Biochemist: Which surface of the target does this nanobody cover? The target is SufU, a bacterial zinc-dependent sulfurtransferase.

Target sequence: MSTAETDLYQELVVDHKRAPRNFGTLPAPTHHARGHNPQCGDDLSVELCVEQGCLKGIRFNGQGCAICIASASMMTEAVKGREVEFATQLQQRFRAVITGQLEPEEAQLGKLVSLAGVRRYPSRVKCALLGWHALMHALTDPADAPAVSTEPTESTPTNTP

Starting nanobody: QLQLVETGGGLVKPGGSLRLSCVVSGFTLSDYGMAWVRQAPGKELEWVSTIFRNGAATHYEDSVRGRFTISTDNAKNTLYLQMSSLKPEDTAVYYCARVYSGNDGLEFVYVPWGQGTQVTVSS

Structural biologist: It covers a largely helical face around target Val84 and His133 to Thr140, the loop that follows, and part of the C-terminal tail. Numbering runs sequentially along each chain, with no antibody scheme. All structures and effects here are computed predictions, plausible but untested by experiment.

Biochemist: Call the best design so far the incumbent. How does the starting binder respond to Gly105→Ser with Val109→Lys, both in CDR3?

Structural biologist: The prediction is about level, so the start remains the incumbent. Serine, like glycine, only grazes target His133, while lysine gives up valine's packing against target Pro157. That tail contact appears dispensable in this pairing.

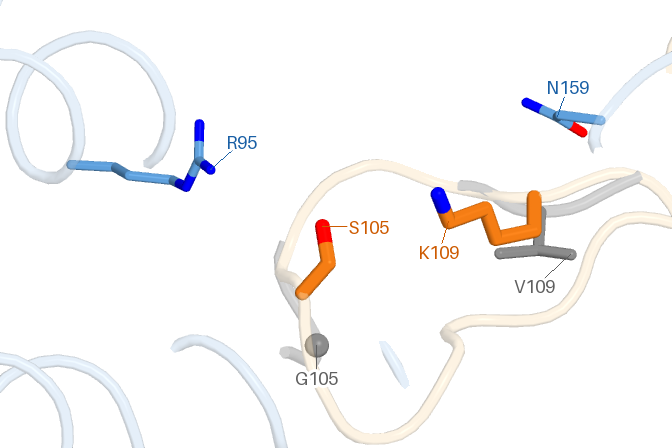
Gly105→Ser and Val109→Lys near target Arg95 and Asn159, with the old binder laid onto the new pose, old side chains gray, new ones orange and target residues blue. In every panel, a dashed line is a polar contact in that particular model; only those that persist from model to model count as bonds in the text.

Biochemist: What about Gly105→Val alone?

Structural biologist: That is a predicted loss. Glycine hardly contacts target His133, yet with valine the binder cannot be placed reliably. Perhaps the loop accommodates a small residue such as serine more easily than a branched one.

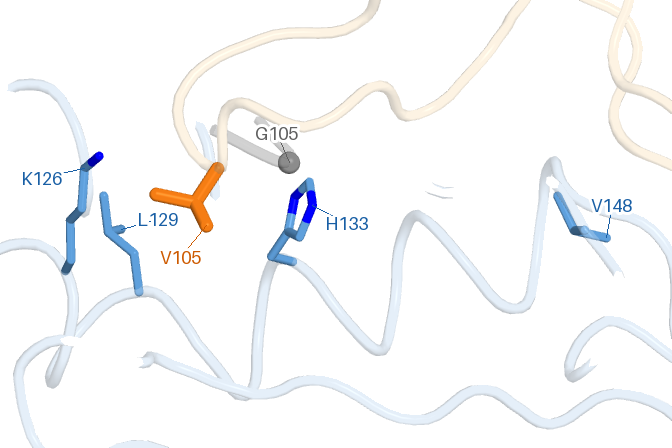
Gly105→Val with target Lys126, Leu129, His133 and Val148.

Biochemist: And Phe52→Tyr, in CDR2?

Structural biologist: It makes little difference to the calculation, and phenylalanine stays. Either ring rests against target Val84, Leu139 and Thr140, suggesting that the ring does the work and the hydroxyl adds little.

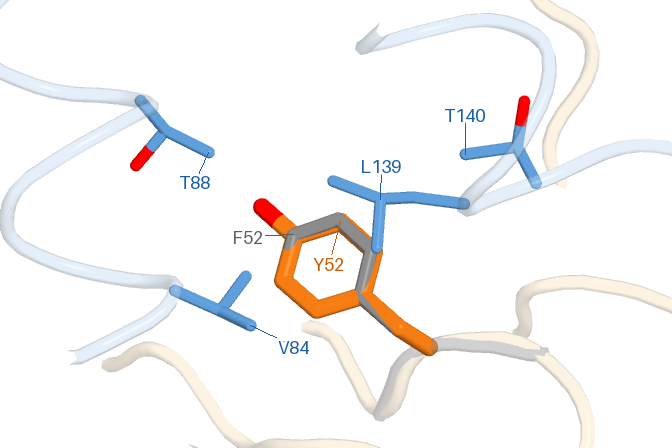
Phe52→Tyr with target Val84, Thr88, Leu139 and Thr140.

Biochemist: What does Tyr100→Arg do in CDR3?

Structural biologist: It brings a large predicted gain, and this variant becomes the incumbent. Tyrosine merely brushes target Thr140 and Asp141, whereas arginine packs against Asp141 and forms a salt bridge with it. Pairing a positive side chain with that carboxylate probably explains the gain. Contacts also shift elsewhere: binder Asp31 now meets target Pro142, and binder Leu106 leaves target Arg95.

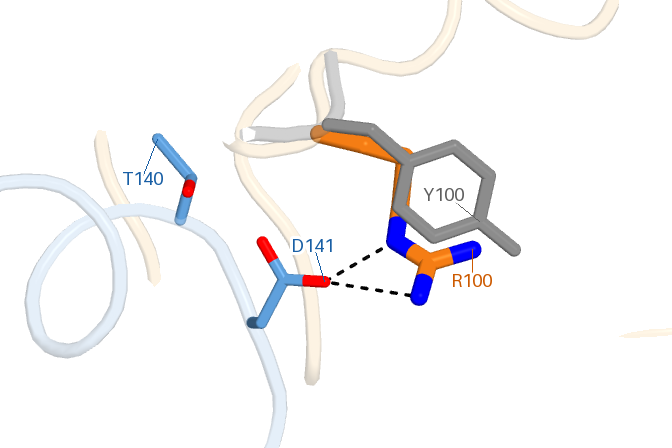
Tyr100→Arg beside target Thr140 and Asp141.

Biochemist: How does Arg100→Pro compare?

Structural biologist: The calculation strongly disfavors it. The salt-bridging side chain is gone, and no dependable binding arrangement emerges. Proline offers target Asp141 no charge and may also distort the loop's backbone.

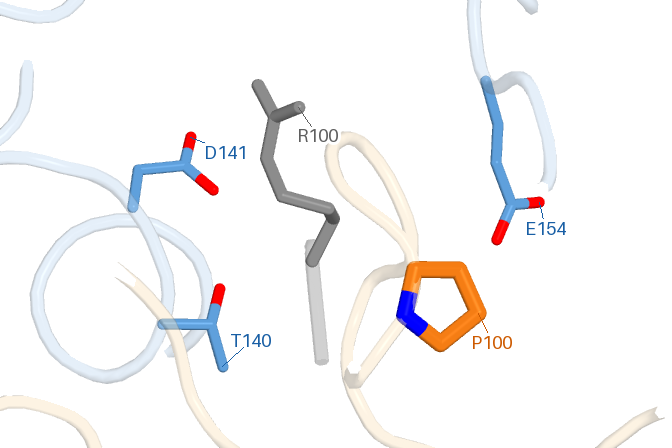
Arg100→Pro with target Thr140, Asp141 and Glu154.

Biochemist: Further along CDR3, what about Tyr110→Asn?

Structural biologist: This variant is expected to be a weaker binder. Tyr110 packs against target Asn159 and hydrogen-bonds to it through the backbone, while asparagine only skims target Glu154. The binder shifts, and its Tyr95 loses contact with target Pro161. The ring may help seat the tail.

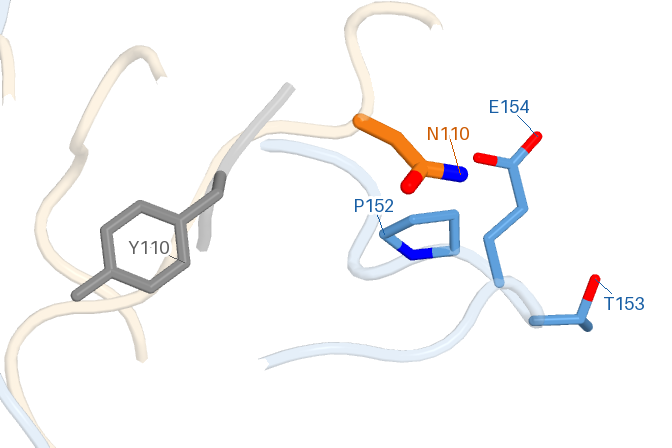
Tyr110→Asn near target Pro152, Thr153 and Glu154, with the old binder laid onto the new pose.

Biochemist: What happens with Ala57→Val in CDR2?

Structural biologist: A large loss is predicted. Alanine's methyl group sits against target Val84, and with valine the complex becomes uncertain. I infer that there is too little room for a branched side chain, even a hydrophobic one.

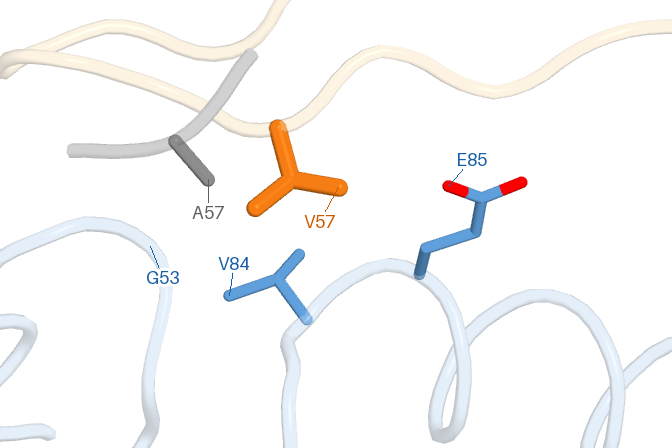
Ala57→Val with target Gly53, Val84 and Glu85.

Biochemist: And Asp31→Tyr in CDR1 together with Arg53→Tyr in CDR2?

Structural biologist: The pair is heavily disfavored by the calculation, with no trustworthy placement. In the incumbent, Asp31 lies against target Pro142, while Arg53 hydrogen-bonds to the backbone of target Thr30 and Asp141 and packs against His31, Thr140 and Asp141. Disrupting that network is a plausible cause, but neither change is isolated.

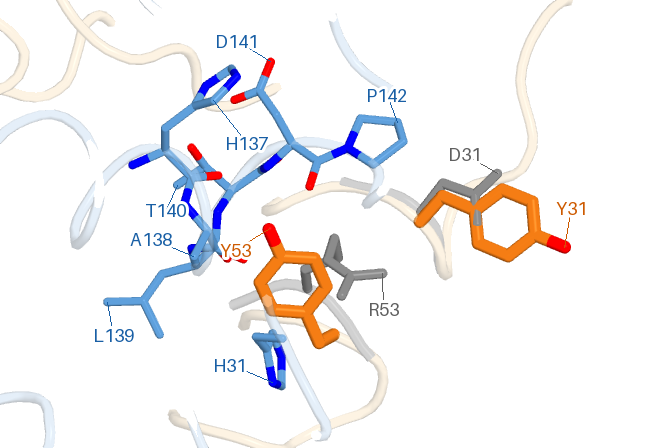
Arg53→Tyr and Asp31→Tyr near target His31 and His137 to Pro142, with the variant laid onto the earlier design's pose.

Biochemist: How does Ser101→Arg fare in CDR3?

Structural biologist: It is expected to be a much weaker binder. Serine packs against and hydrogen-bonds to target His137, while its backbone bonds to target Thr140 and Asp141. Arginine leaves the binding mode unresolved, possibly because its length and charge fit poorly against the helix.

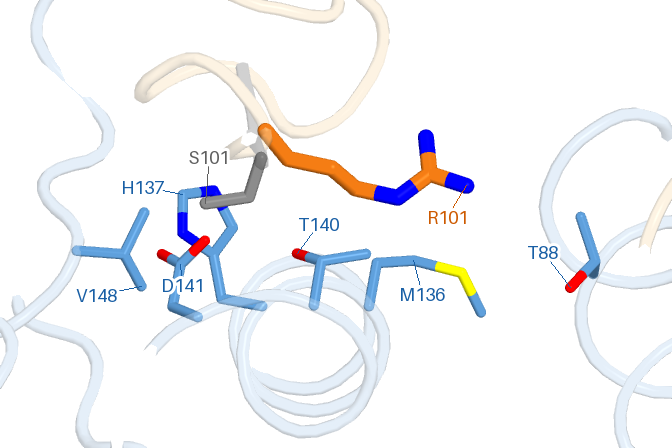
Ser101→Arg with target Met136, His137, Thr140 and Asp141.

Biochemist: What about Arg100→Leu?

Structural biologist: That gives a predicted loss, so arginine stays. Leucine still packs against target Asp141 but cannot form the salt bridge, which supports the idea that charge matters here beyond simple contact.

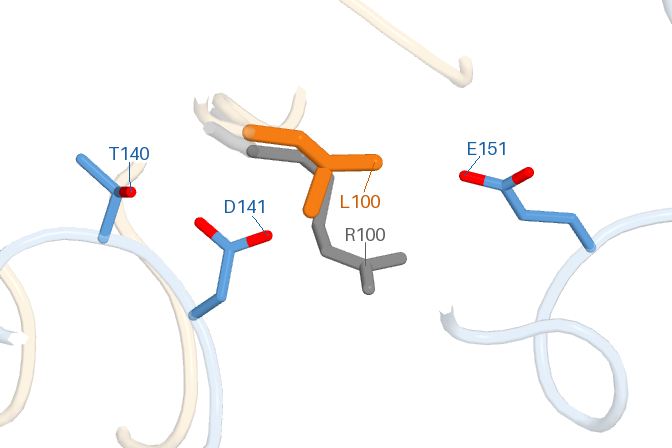
Arg100→Leu with target Thr140, Asp141 and Glu151.

Biochemist: What comes of Gly33→Ala in CDR1 with Ser101→Ala in CDR3?

Structural biologist: The calculation favors this variant, and both changes enter the incumbent. Ala33 keeps the backbone hydrogen bond with target Thr140 and adds packing against it. Ala101 loses serine's hydrogen bonds to target His137 and Thr140, but still rests on His137 and gains a backbone bond with target Val148. Either methyl group might improve the fit, so the credit cannot be assigned.

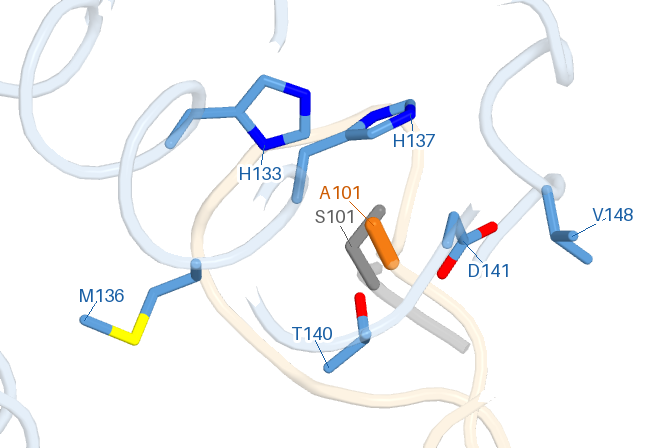
Ser101→Ala with target His137, Thr140, Asp141 and Val148.

Biochemist: And Asn54→Gly, in CDR2?

Structural biologist: The computed outcome is essentially unchanged, and the incumbent stands. Asparagine scarcely reaches target His31 and glycine makes no lasting contact, so there seems little to lose at this position.

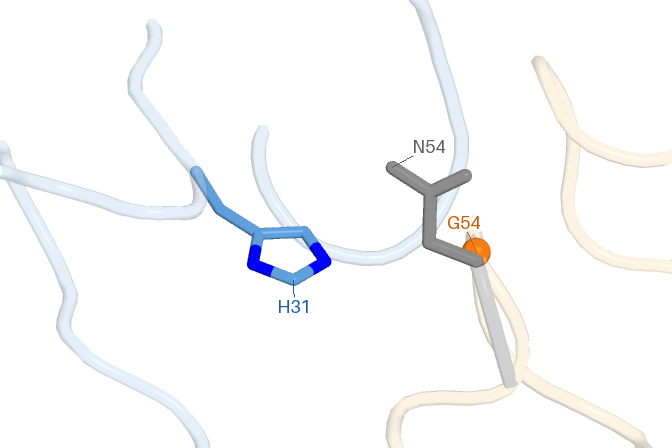
Asn54→Gly beside target His31.

Biochemist: How about Ala57→Tyr in CDR2 with Gly102→Ile in CDR3?

Structural biologist: Together they give a large predicted loss and no credible docking. Ala57 in the incumbent touches target Val84, and the Gly102 backbone hydrogen-bonds to target His133. Added bulk could crowd either site. Crowding at 57 would agree with the valine variant, but the effect at 102 cannot be separated.

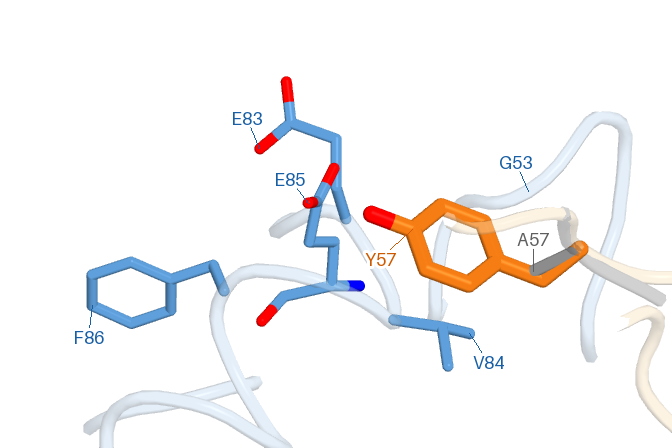
Ala57→Tyr near target Gly53 and Glu83 to Phe86, with the variant laid onto the earlier design's pose.

Biochemist: What does Phe52→Gln do?

Structural biologist: Much weaker binding is expected, and the model settles on no clear complex. Polar, flexible glutamine probably cannot cover target Val84, Leu139 and Thr140 as the rings of phenylalanine and tyrosine do.

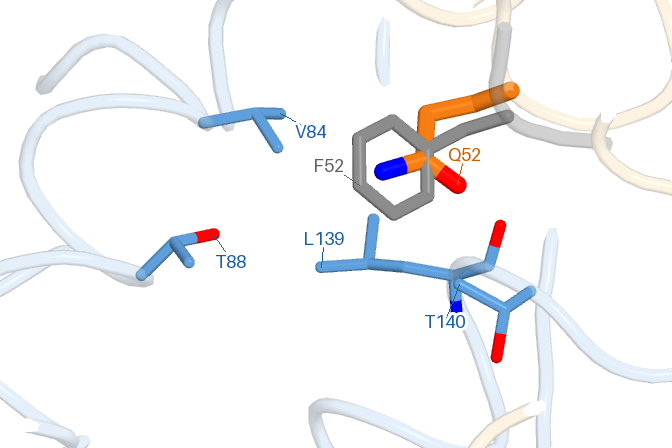
Phe52→Gln with target Val84, Thr88, Leu139 and Thr140.

Biochemist: And Asn103→Gly, in CDR3?

Structural biologist: The prediction is roughly a tie, so asparagine is retained. It packs along target Ala147 to Ser149 and hydrogen-bonds to Thr150, whereas glycine keeps only the backbone bond with Val148. The contacts do not explain why losing so much costs so little.

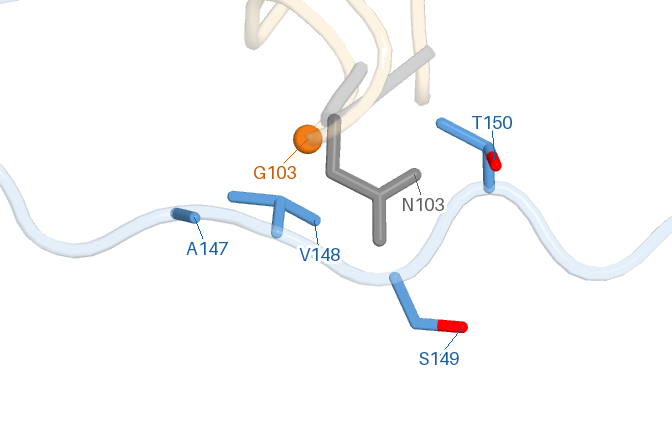
Asn103→Gly alongside target Ala147 to Thr150.

Biochemist: What about Tyr32→Phe in CDR1 with Val109→Ile in CDR3?

Structural biologist: Neither gain nor loss is predicted, and neither change is kept. Phe32 covers target Asp141 and Pro142 as tyrosine does. Ile109 meets target Val148 and Thr150, as valine does in this incumbent, so its extra carbon finds no new partner.

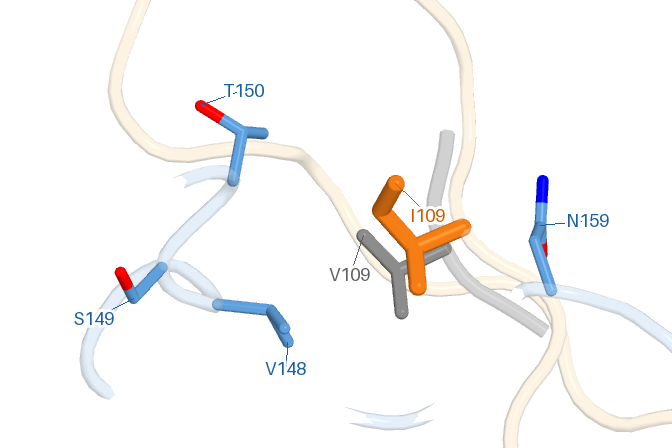
Val109→Ile with target Val148, Ser149, Thr150 and Asn159.

Biochemist: And Tyr32→Phe by itself?

Structural biologist: It comes out about even, leaving the incumbent in place. Packing against target Asp141 and Pro142 persists, so the hydroxyl looks unnecessary.

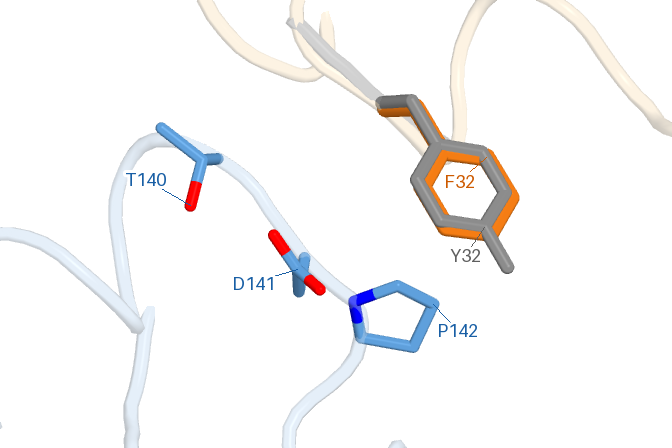
Tyr32→Phe with target Thr140, Asp141 and Pro142.

Biochemist: How does Ala101→Ile fare in CDR3?

Structural biologist: This variant is expected to be a stronger binder and becomes the incumbent. Isoleucine preserves the backbone bonds with target Asp141 and Val148, and extends the packing from His137 to His133, Met136, Asp141 and Ala147. It probably fills space that alanine leaves open, without arginine's length or charge. The target's tail also rearranges against the framework, which may contribute.

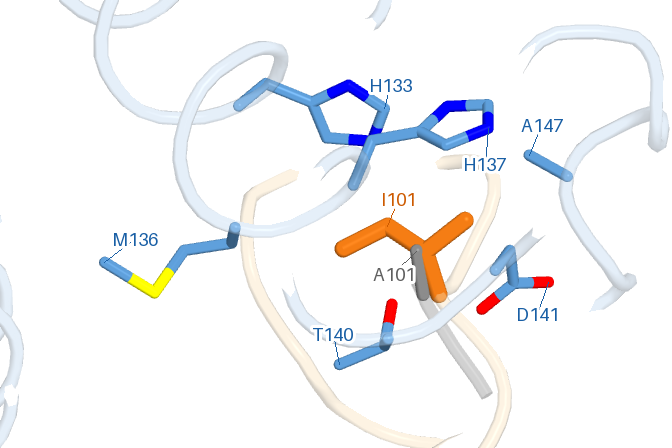
Ala101→Ile with target His133, Met136, His137, Asp141 and Ala147.

Biochemist: Which design is best overall?

Structural biologist: That incumbent, carrying Gly33→Ala, Tyr100→Arg and Ser101→Ile relative to the start. It shows a large predicted gain over the starting design, with a confidently modelled interface.

Final nanobody: QLQLVETGGGLVKPGGSLRLSCVVSGFTLSDYAMAWVRQAPGKELEWVSTIFRNGAATHYEDSVRGRFTISTDNAKNTLYLQMSSLKPEDTAVYYCARVRIGNDGLEFVYVPWGQGTQVTVSS

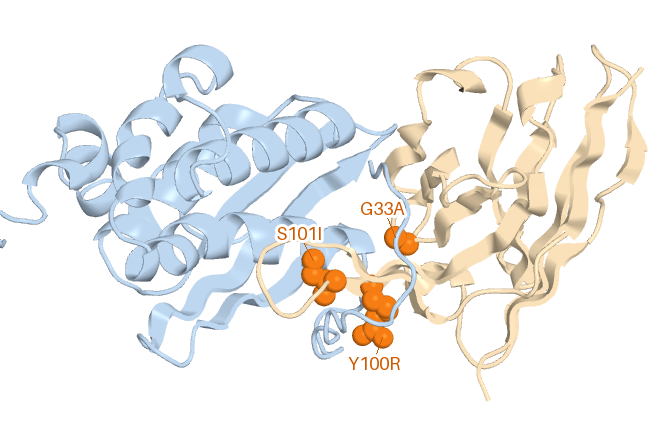
The whole final complex, with the target pale blue, the binder pale orange and side chains that differ from the start as orange spheres.

Biochemist: So what does this target want from a binder?

Structural biologist: The predictions favor a close fit around target His133 to Asp141. On the binder, that means positively charged arginine at 100 to pair with target Asp141, and hydrophobic isoleucine at 101 against the helix. They also favor an aromatic ring at 52 over target Val84 and Leu139, with a small alanine at 57. Ala33 and Arg53 grip the end of the helix, though their support comes from paired changes. Tyrosine is preferred to asparagine at 110, facing the tail, while the changes tried at 32, 54, 103 and 109 matter little.

The predictions argue against removing the charge at 100 or the ring at 52, and against arginine at 101, valine at 105 or extra bulk at 57.